Substitutions in a minibinder against a YCII-related domain-containing protein

The target is a YCII-related domain-containing protein from an Actinomycetes bacterium.

Target sequence: MKFMLLIYGDESAAAHATPEQMQAEGAAYEVFTQSIVASGQFLDGDPFLPTSTATTVQVRDGRTETNEGPAVKSDPQLTAYYKVEAESPEAAAEMATRVPGVHYGSIEIRPVMTFD

Starting binder sequence: LPLAYLYTLNAFELAKLGDEEDKARLREAINRVFAALKGGASEEEVDRRSDEFLDVVRELVRKRRRQ

The two are predicted to dock like this:
């Protein structure tokens, strides 16, 4: 089964991190990510740029409307994602508890529609 | 680009590399940023090494896209 792990956190925290905090967070994400690479569960993942760089587009009555920022202004912000393979929703939830950001943010687990 | 983003970016990019030589290049580049920060290097030196790291990332991304 495939799942998205959507990582929500305070994106402004990066601006206030000490060198020690930056290194510790980077190392923790490397440890987690390499663990799911080693188990064959990593399919993809990327950190996002700040929400100020987002663009939202919609068409209403044949008109294109473009707005700066995310469609949903969440607090905290969507900051990164993983796409993973896991045996079950319970296995995906256990995996999410190992994401570093789970301790100071939230991990939203979305089952991906698949046909295998 | 805040320095914290470089460390997170490194973790995600390492996961996408299959070639051990490419992994070693990326690890060496981020380690040079670490060494500068730990050594109390100037902001200019940290920025220079950060730019070198980002150049390695860009090269490896382009390599993946070519295949």
């Amino acid at each position: 089964m495939k799942f998205m792990l959507l990582i929500y956190g305070d994106e402004s925290a990066a601006a206030h991190a000490t060198p020690e905090q930056m290194q510790a967070e980077g190392a923790a994400y490397e440890v987690f990510t390499q663990s799911i690479v080693a188990s064959g569960q990593f399919l993809d993942g990327d950190p996002f740029l700040p929400t100020s760089t987002a663009t939202t587009v919609q068409v209403r009555d044949g008109r294109t409307e473009t707005n700066e920022g995310p469609a949903v202004k969440s607090d905290p912000q969507l900051t990164a994602y993983y796409k993973v393979e896991a045996e079950s929703p319970e296995a995906a939830a256990e995996m999410a508890t190992r994401v570093p950001g789970v301790h100071y943010g939230s991990i939203e687990i979305r089952p991906v529609m698949t046909f295998d | 680009l805040p320095l914290a983003y470089l460390y997170t970016l490194n973790a995600f990019e390492l996961a996408k590399l299959g070639d051990e030589e490419d992994k070693a290049r990326l690890r060496e580049a981020i380690n040079r940023v670490f060494a500068a920060l730990k050594g109390g290097a100037s902001e200019e030196e940290v920025d220079r090494r950060s730019d070198e790291f980002l150049d390695v990332v860009r090269e490896l991304v382009r390599k993946r896209r070519r295949q």

All structures and outcomes described here are computed predictions, and none is a laboratory measurement.

1. Changing the binder's leucine 3 to isoleucine, leucine 14 to phenylalanine and leucine 37 to valine gives a predicted loss. Ile3 and Val37 keep their target partners, Met22 and Pro19. Phe14, in the first helix, reaches the target's Gln34 as well as Glu30. The contacts do not explain the loss, and the starting design remains the parent.

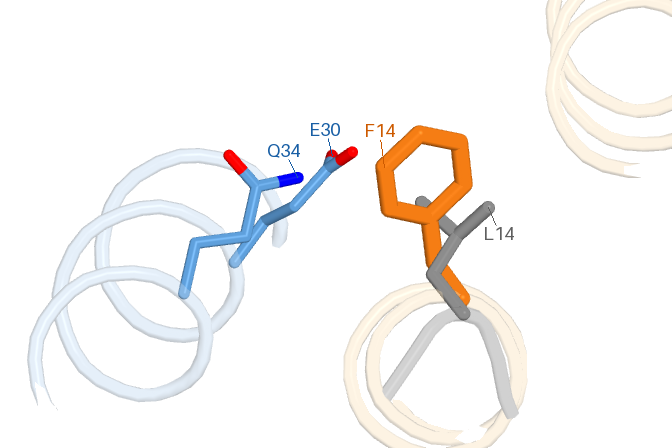
Leucine 14 to phenylalanine beside target Glu30 and Gln34, with the old side chain gray, the new one orange and target residues blue. The close-ups each come from a single predicted structure, whose polar contacts are dashed; the discussion ignores those that don't recur across predictions.

2. The mutant with alanine 4 to serine and alanine 11 to serine is a poorer predicted binder. Ser4 still meets the target's Ala14 and Met22. Ser11 stays against target Tyr29 but trades contact with Glu30 for a hydrogen bond to the Gly26 backbone. That bond may not repay the cost of taking hydroxyl groups out of water.

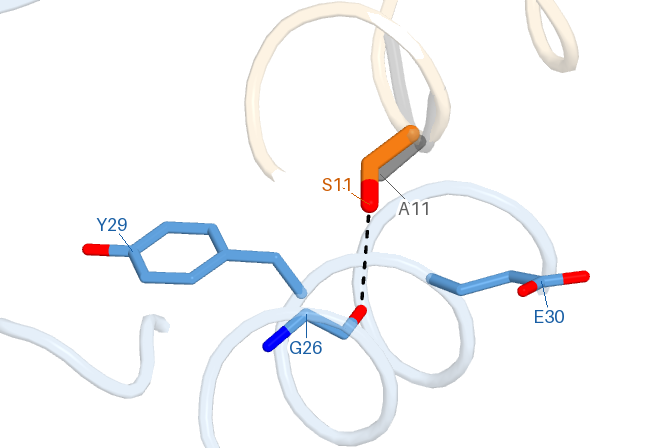
Alanine 11 to serine, with target Gly26, Tyr29 and Glu30.

3. Leucine 1 to tyrosine with leucine 14 to aspartate brings a large predicted loss. The mutant cannot be placed reliably on the target, so its contacts are unknown. In the parent, Leu1 only grazes target Leu49, while Leu14 rests against target Glu30. An aspartate beside that glutamate could be repelled.

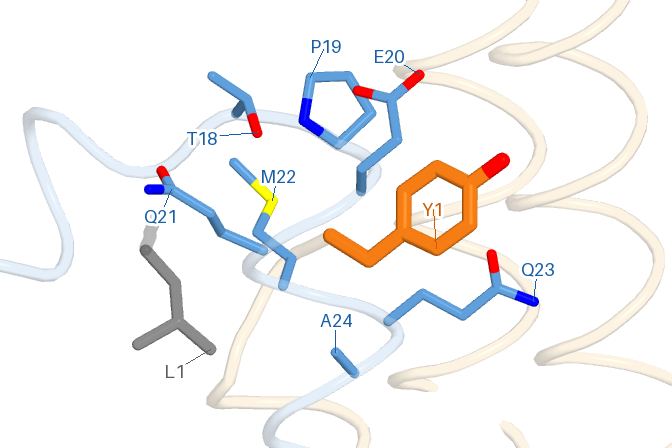
Leucine 1 to tyrosine, overlaid on the parent's pose, with target residues Thr18 through Ala24.

4. Together, lysine 16 to isoleucine and leucine 37 to lysine are predicted to destabilize the complex greatly. No dependable binding arrangement emerges. The parent's Lys16 lies against target Phe42, forms salt bridges with Asp44 and Asp46, and hydrogen bonds to the Gly45 backbone. Isoleucine can supply none of these polar interactions, a likely cost, though Lys37 also puts a charge where leucine covered target Pro19.

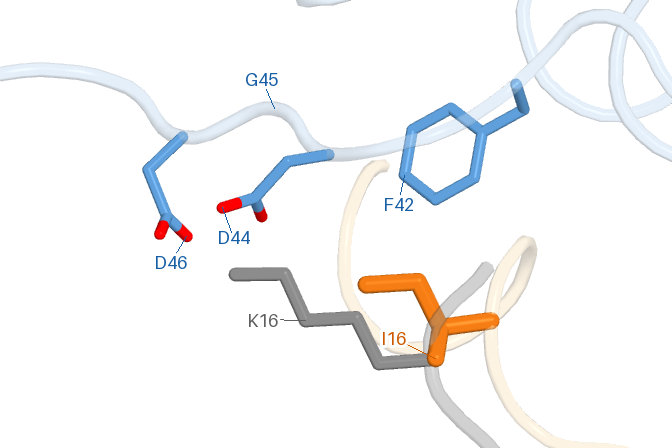
Lysine 16 to isoleucine, with target Phe42, Asp44, Gly45 and Asp46.

5. For phenylalanine 12 to histidine with leucine 14 to tyrosine, the predicted effect is strongly negative. The mutant's position on the target is uncertain. In the parent, Phe12 lies over the target's strand residues Gly45, Asp46, Pro47 and Tyr82. A smaller, more polar ring may suit that surface less well, and Tyr14 may fit poorly near target Glu30.

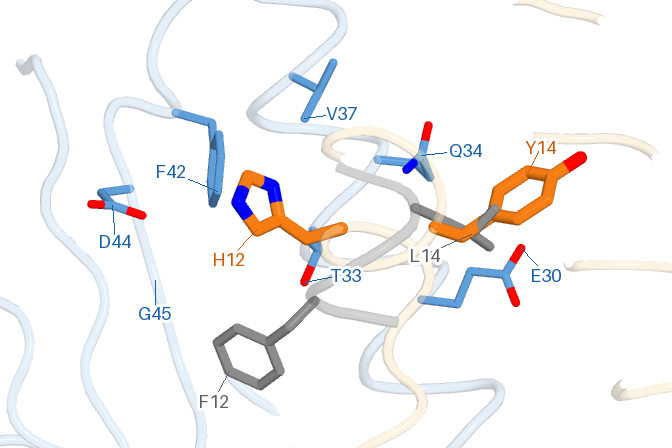
Phenylalanine 12 to histidine and leucine 14 to tyrosine, overlaid on the parent's pose, with target residues including Glu30, Gln34 and Gly45.

6. Lysine 38 to phenylalanine and valine 61 to arginine yield a predicted gain. Lys38, in the second helix, only brushes target Gln23, whereas Phe38 lies against Pro19, Glu20 and Gln23. Arg61, in the third helix, comes into marginal contact with target Asp46. Either broader coverage or charge attraction could help. This mutant becomes the parent.

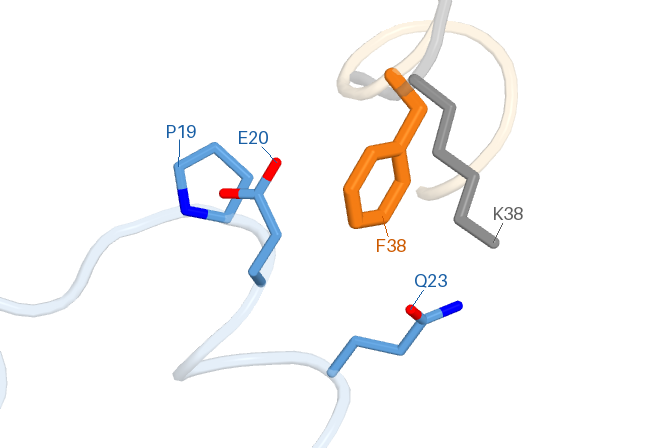
Lysine 38 to phenylalanine, with target Pro19, Glu20 and Gln23.

7. Leucine 3 to valine with arginine 27 to asparagine leaves predicted binding about the same. The shorter Val3 still reaches target Met22. Asn27 gives up what is only a faint contact with target Glu30 in this parent, so little seems to be at stake. Neither substitution is kept.

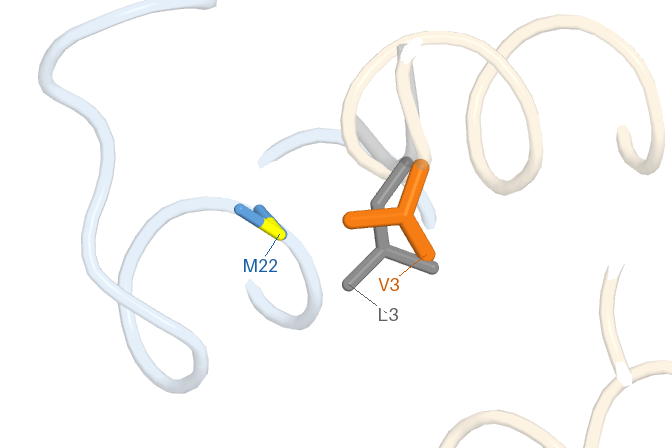
Leucine 3 to valine, with target Met22.

8. A predicted loss follows from leucine 9 to methionine and arginine 27 to leucine. Leu9 sits against target Pro47, which the flexible Met9 hardly reaches. Leu27, like the arginine, only skims target Glu30. Since the previous mutant tolerates losing that arginine's charge, looser packing at position 9 is a plausible cause.

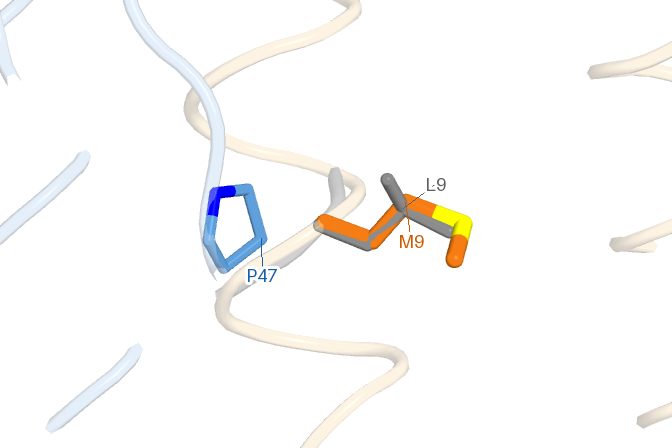
Leucine 9 to methionine, with target Pro47.

9. The mutant combining leucine 3 to proline, asparagine 10 to phenylalanine and alanine 11 to valine is a better predicted binder. Pro3 keeps contact with target Met22, and Phe10 stays at the fringe of target Glu30. Val11 extends the alanine's contacts with target Tyr29 and Glu30 to Thr33, while binder Phe12 gains target Ala80. Valine may fill the space against the target helix more fully, though its share is not isolated. All three substitutions pass into the new parent.

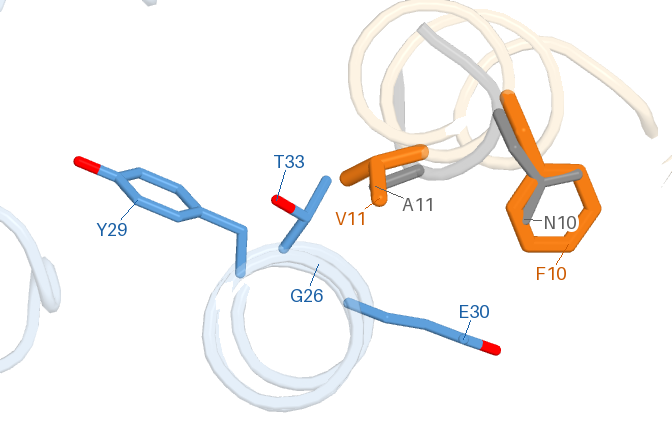
Alanine 11 to valine and asparagine 10 to phenylalanine, with target Gly26, Tyr29, Glu30 and Thr33.

10. With proline 3 to isoleucine and phenylalanine 38 to glutamate, the predicted effect is neutral. Ile3 makes only light contact with target Met22. Glu38 replaces the ring's packing against target Pro19, Glu20 and Gln23 with a hydrogen bond to Gln23, which may compensate. The parent stands.

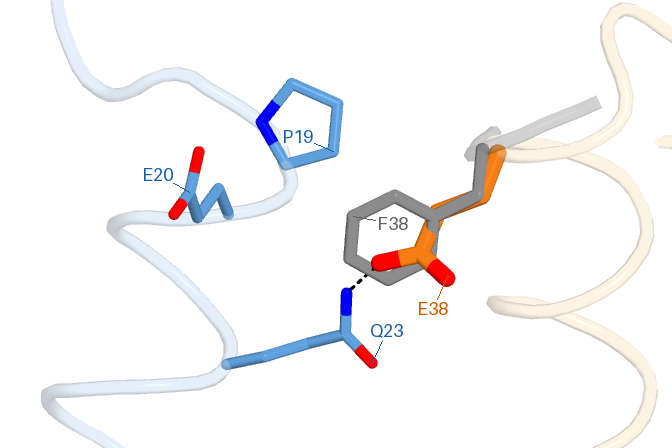
Phenylalanine 38 to glutamate, with target Pro19, Glu20 and Gln23.

11. Phenylalanine 10 to tyrosine with phenylalanine 38 to leucine produces no clear predicted change. Tyr10 settles against target Glu30 and hydrogen bonds to it, while Leu38 keeps target Pro19 and Glu20 but loses Gln23. The two effects may cancel, or both may be small. Neither substitution is retained.

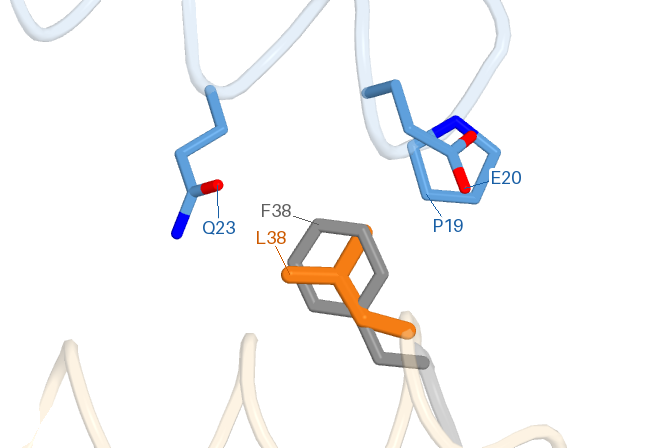
Phenylalanine 38 to leucine, with target Pro19, Glu20 and Gln23.

12. Proline 3 to tyrosine and phenylalanine 38 to lysine make an about equally good predicted binder. Tyr3 has little contact with target Met22. The restored Lys38 leaves target Pro19 but runs along Glu20 and Gln23, hydrogen bonding to the latter. The parent is unchanged, and the result cautions against crediting Phe38 alone for the gain in mutant 6.

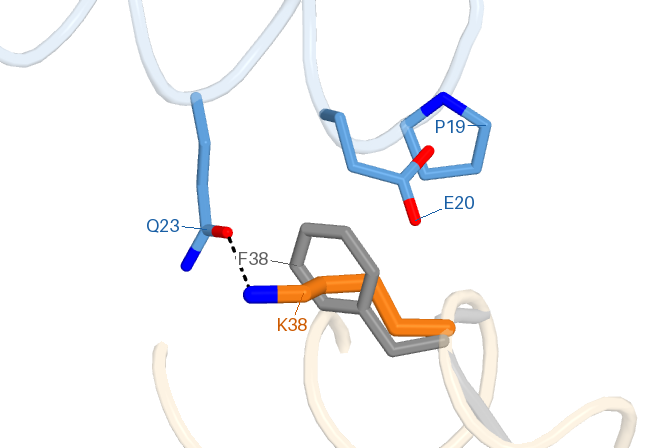
Phenylalanine 38 to lysine, with target Pro19, Glu20 and Gln23.

13. Phenylalanine 12 to serine with leucine 37 to tryptophan causes a large predicted loss. Ser12 scarcely reaches target Gly45, Asp46 and Pro47, and loses Ala80 and Tyr82 altogether. Trp37 adds target Met22 to its contact with Pro19, but binder Phe34 loses Met22, and binder Ala4 and Tyr5 lose target Ala14. Removing the ring probably leaves a gap, although the bulky tryptophan may also disturb the fit.

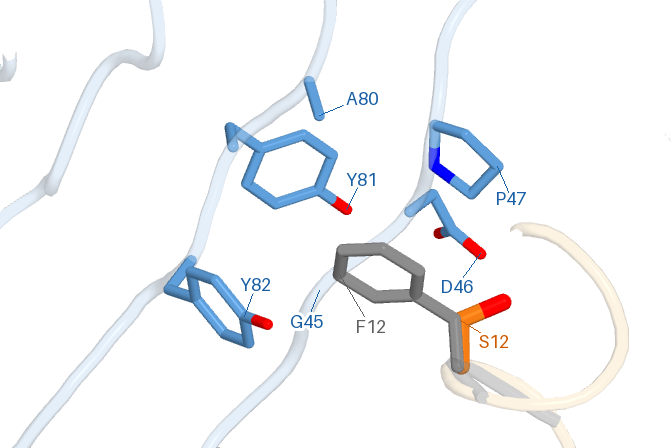
Phenylalanine 12 to serine, with target Gly45, Asp46, Pro47, Ala80, Tyr81 and Tyr82.

14. Threonine 8 to isoleucine and phenylalanine 38 to tryptophan have little predicted effect. Ile8 keeps target Pro47 and adds Tyr29. Trp38 loses target Pro19, stays against Glu20 and Gln23, and hydrogen bonds to Gln23. Position 38 again appears permissive, and the parent is kept.

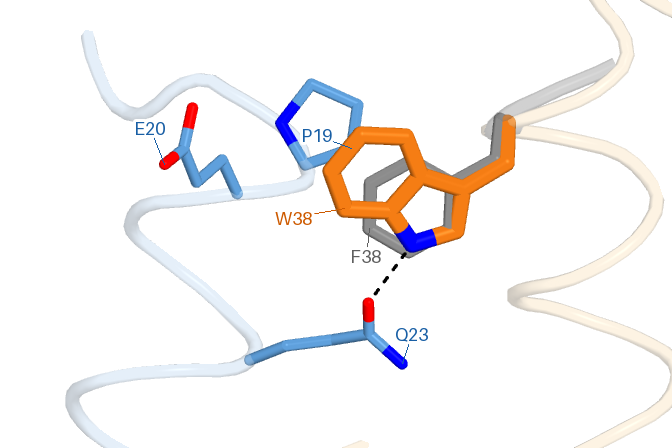
Phenylalanine 38 to tryptophan, with target Pro19, Glu20 and Gln23.

15. Isoleucine 30 to leucine with phenylalanine 34 to methionine is predicted to stabilize the complex. Binder residue 30 has no lasting target contact in either form. Met34 touches both Met22 and Gln23 of the target, where the parent's Phe34 meets only Met22. Binder Leu37 gains target Met22 and binder Tyr5 gains Ala15, while binder Ala4 loses its target contacts. A flexible methionine may let the helices settle better, though Leu30 could act from within the binder. This mutant is the new parent.

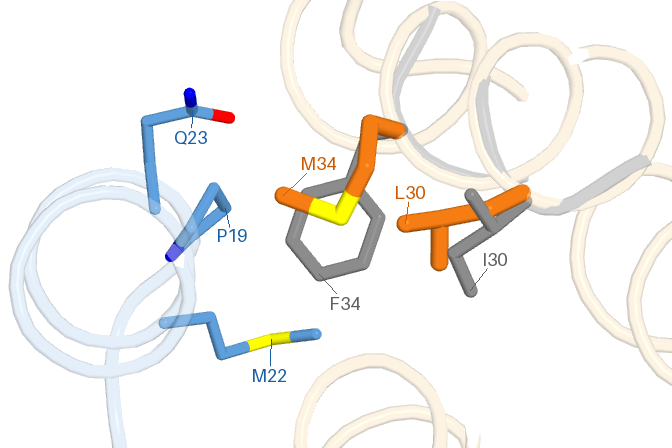
Phenylalanine 34 to methionine and isoleucine 30 to leucine, with target Pro19, Met22 and Gln23.

16. The predicted effect of valine 11 to tryptophan with arginine 27 to lysine is strongly negative. Trp11 touches target Gly26 and Tyr29 but loses Glu30 and Thr33. Arg27 forms a salt bridge with target Glu30 in this parent, and Lys27 hardly reaches it. Binder Tyr7 also loses its hydrogen bond to that glutamate. Tryptophan is probably too large for the site, though the lysine may share the cost.

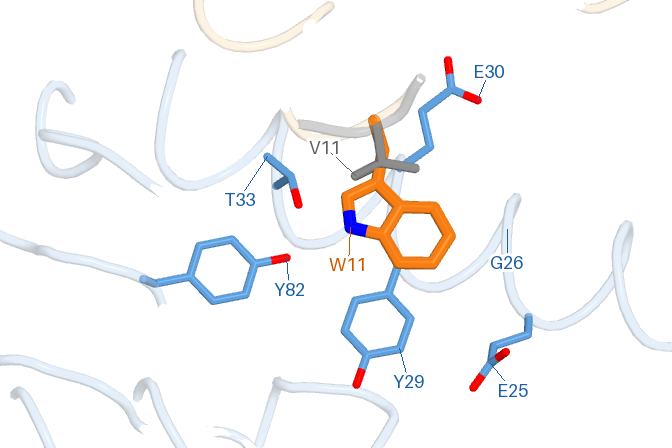
Valine 11 to tryptophan, with target Glu25, Gly26, Tyr29, Glu30, Thr33 and Tyr82.

17. Phenylalanine 12 to histidine, leucine 14 to glutamine and methionine 34 to leucine give a poorer predicted binder. His12 keeps the phenylalanine's target partners, but Gln14 draws away from target Glu30 and Gln34, and Leu34 from Met22 and Gln23. Looser packing at these two sites, or the greater polarity of histidine, could account for the loss.

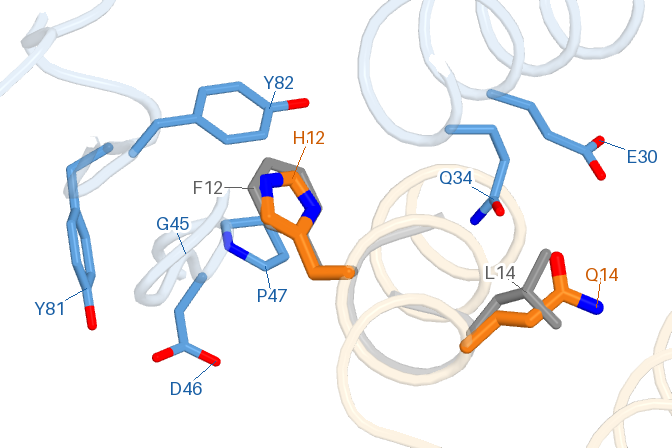
Phenylalanine 12 to histidine and leucine 14 to glutamine, with target residues including Glu30, Gln34, Pro47 and Tyr82.

The best design is mutant 15, a far better predicted binder than the start, with a confidently modelled interface. It carries Pro3, Phe10, Val11, Leu30, Met34, Phe38 and Arg61.

Final binder sequence: LPPAYLYTLFVFELAKLGDEEDKARLREALNRVMAALFGGASEEEVDRRSDEFLDVVRELRRKRRRQ

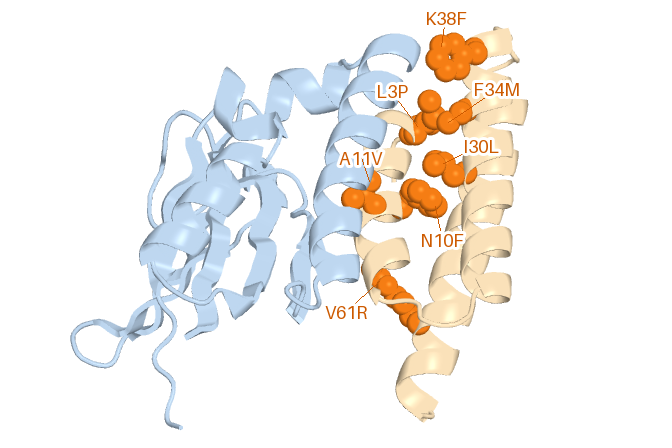
The final complex, with the target pale blue, the binder pale orange and side chains that differ from the start as orange spheres.

Because every mutant combines substitutions, the preferences at single positions are inferences. On the binder's first helix, the predictions favor phenylalanine at 12 over the target's Gly45, Pro47 and Tyr82, and lysine at 16 beside its Asp44 and Asp46. They favor a compact nonpolar residue such as valine at 11, against target Tyr29 and Thr33, and leucine at 14, against target Glu30 and Gln34. On the second helix, methionine at 34 and leucine at 37 suit the target surface formed by Pro19, Met22 and Gln23, while arginine at 27 can pair with target Glu30. Binder positions 3 and 38 accept varied side chains.

The predictions argue against serine or tryptophan at binder position 11, smaller or more polar residues at 12, aromatic, polar or acidic replacements at 14, and removal of the positive charge at 16.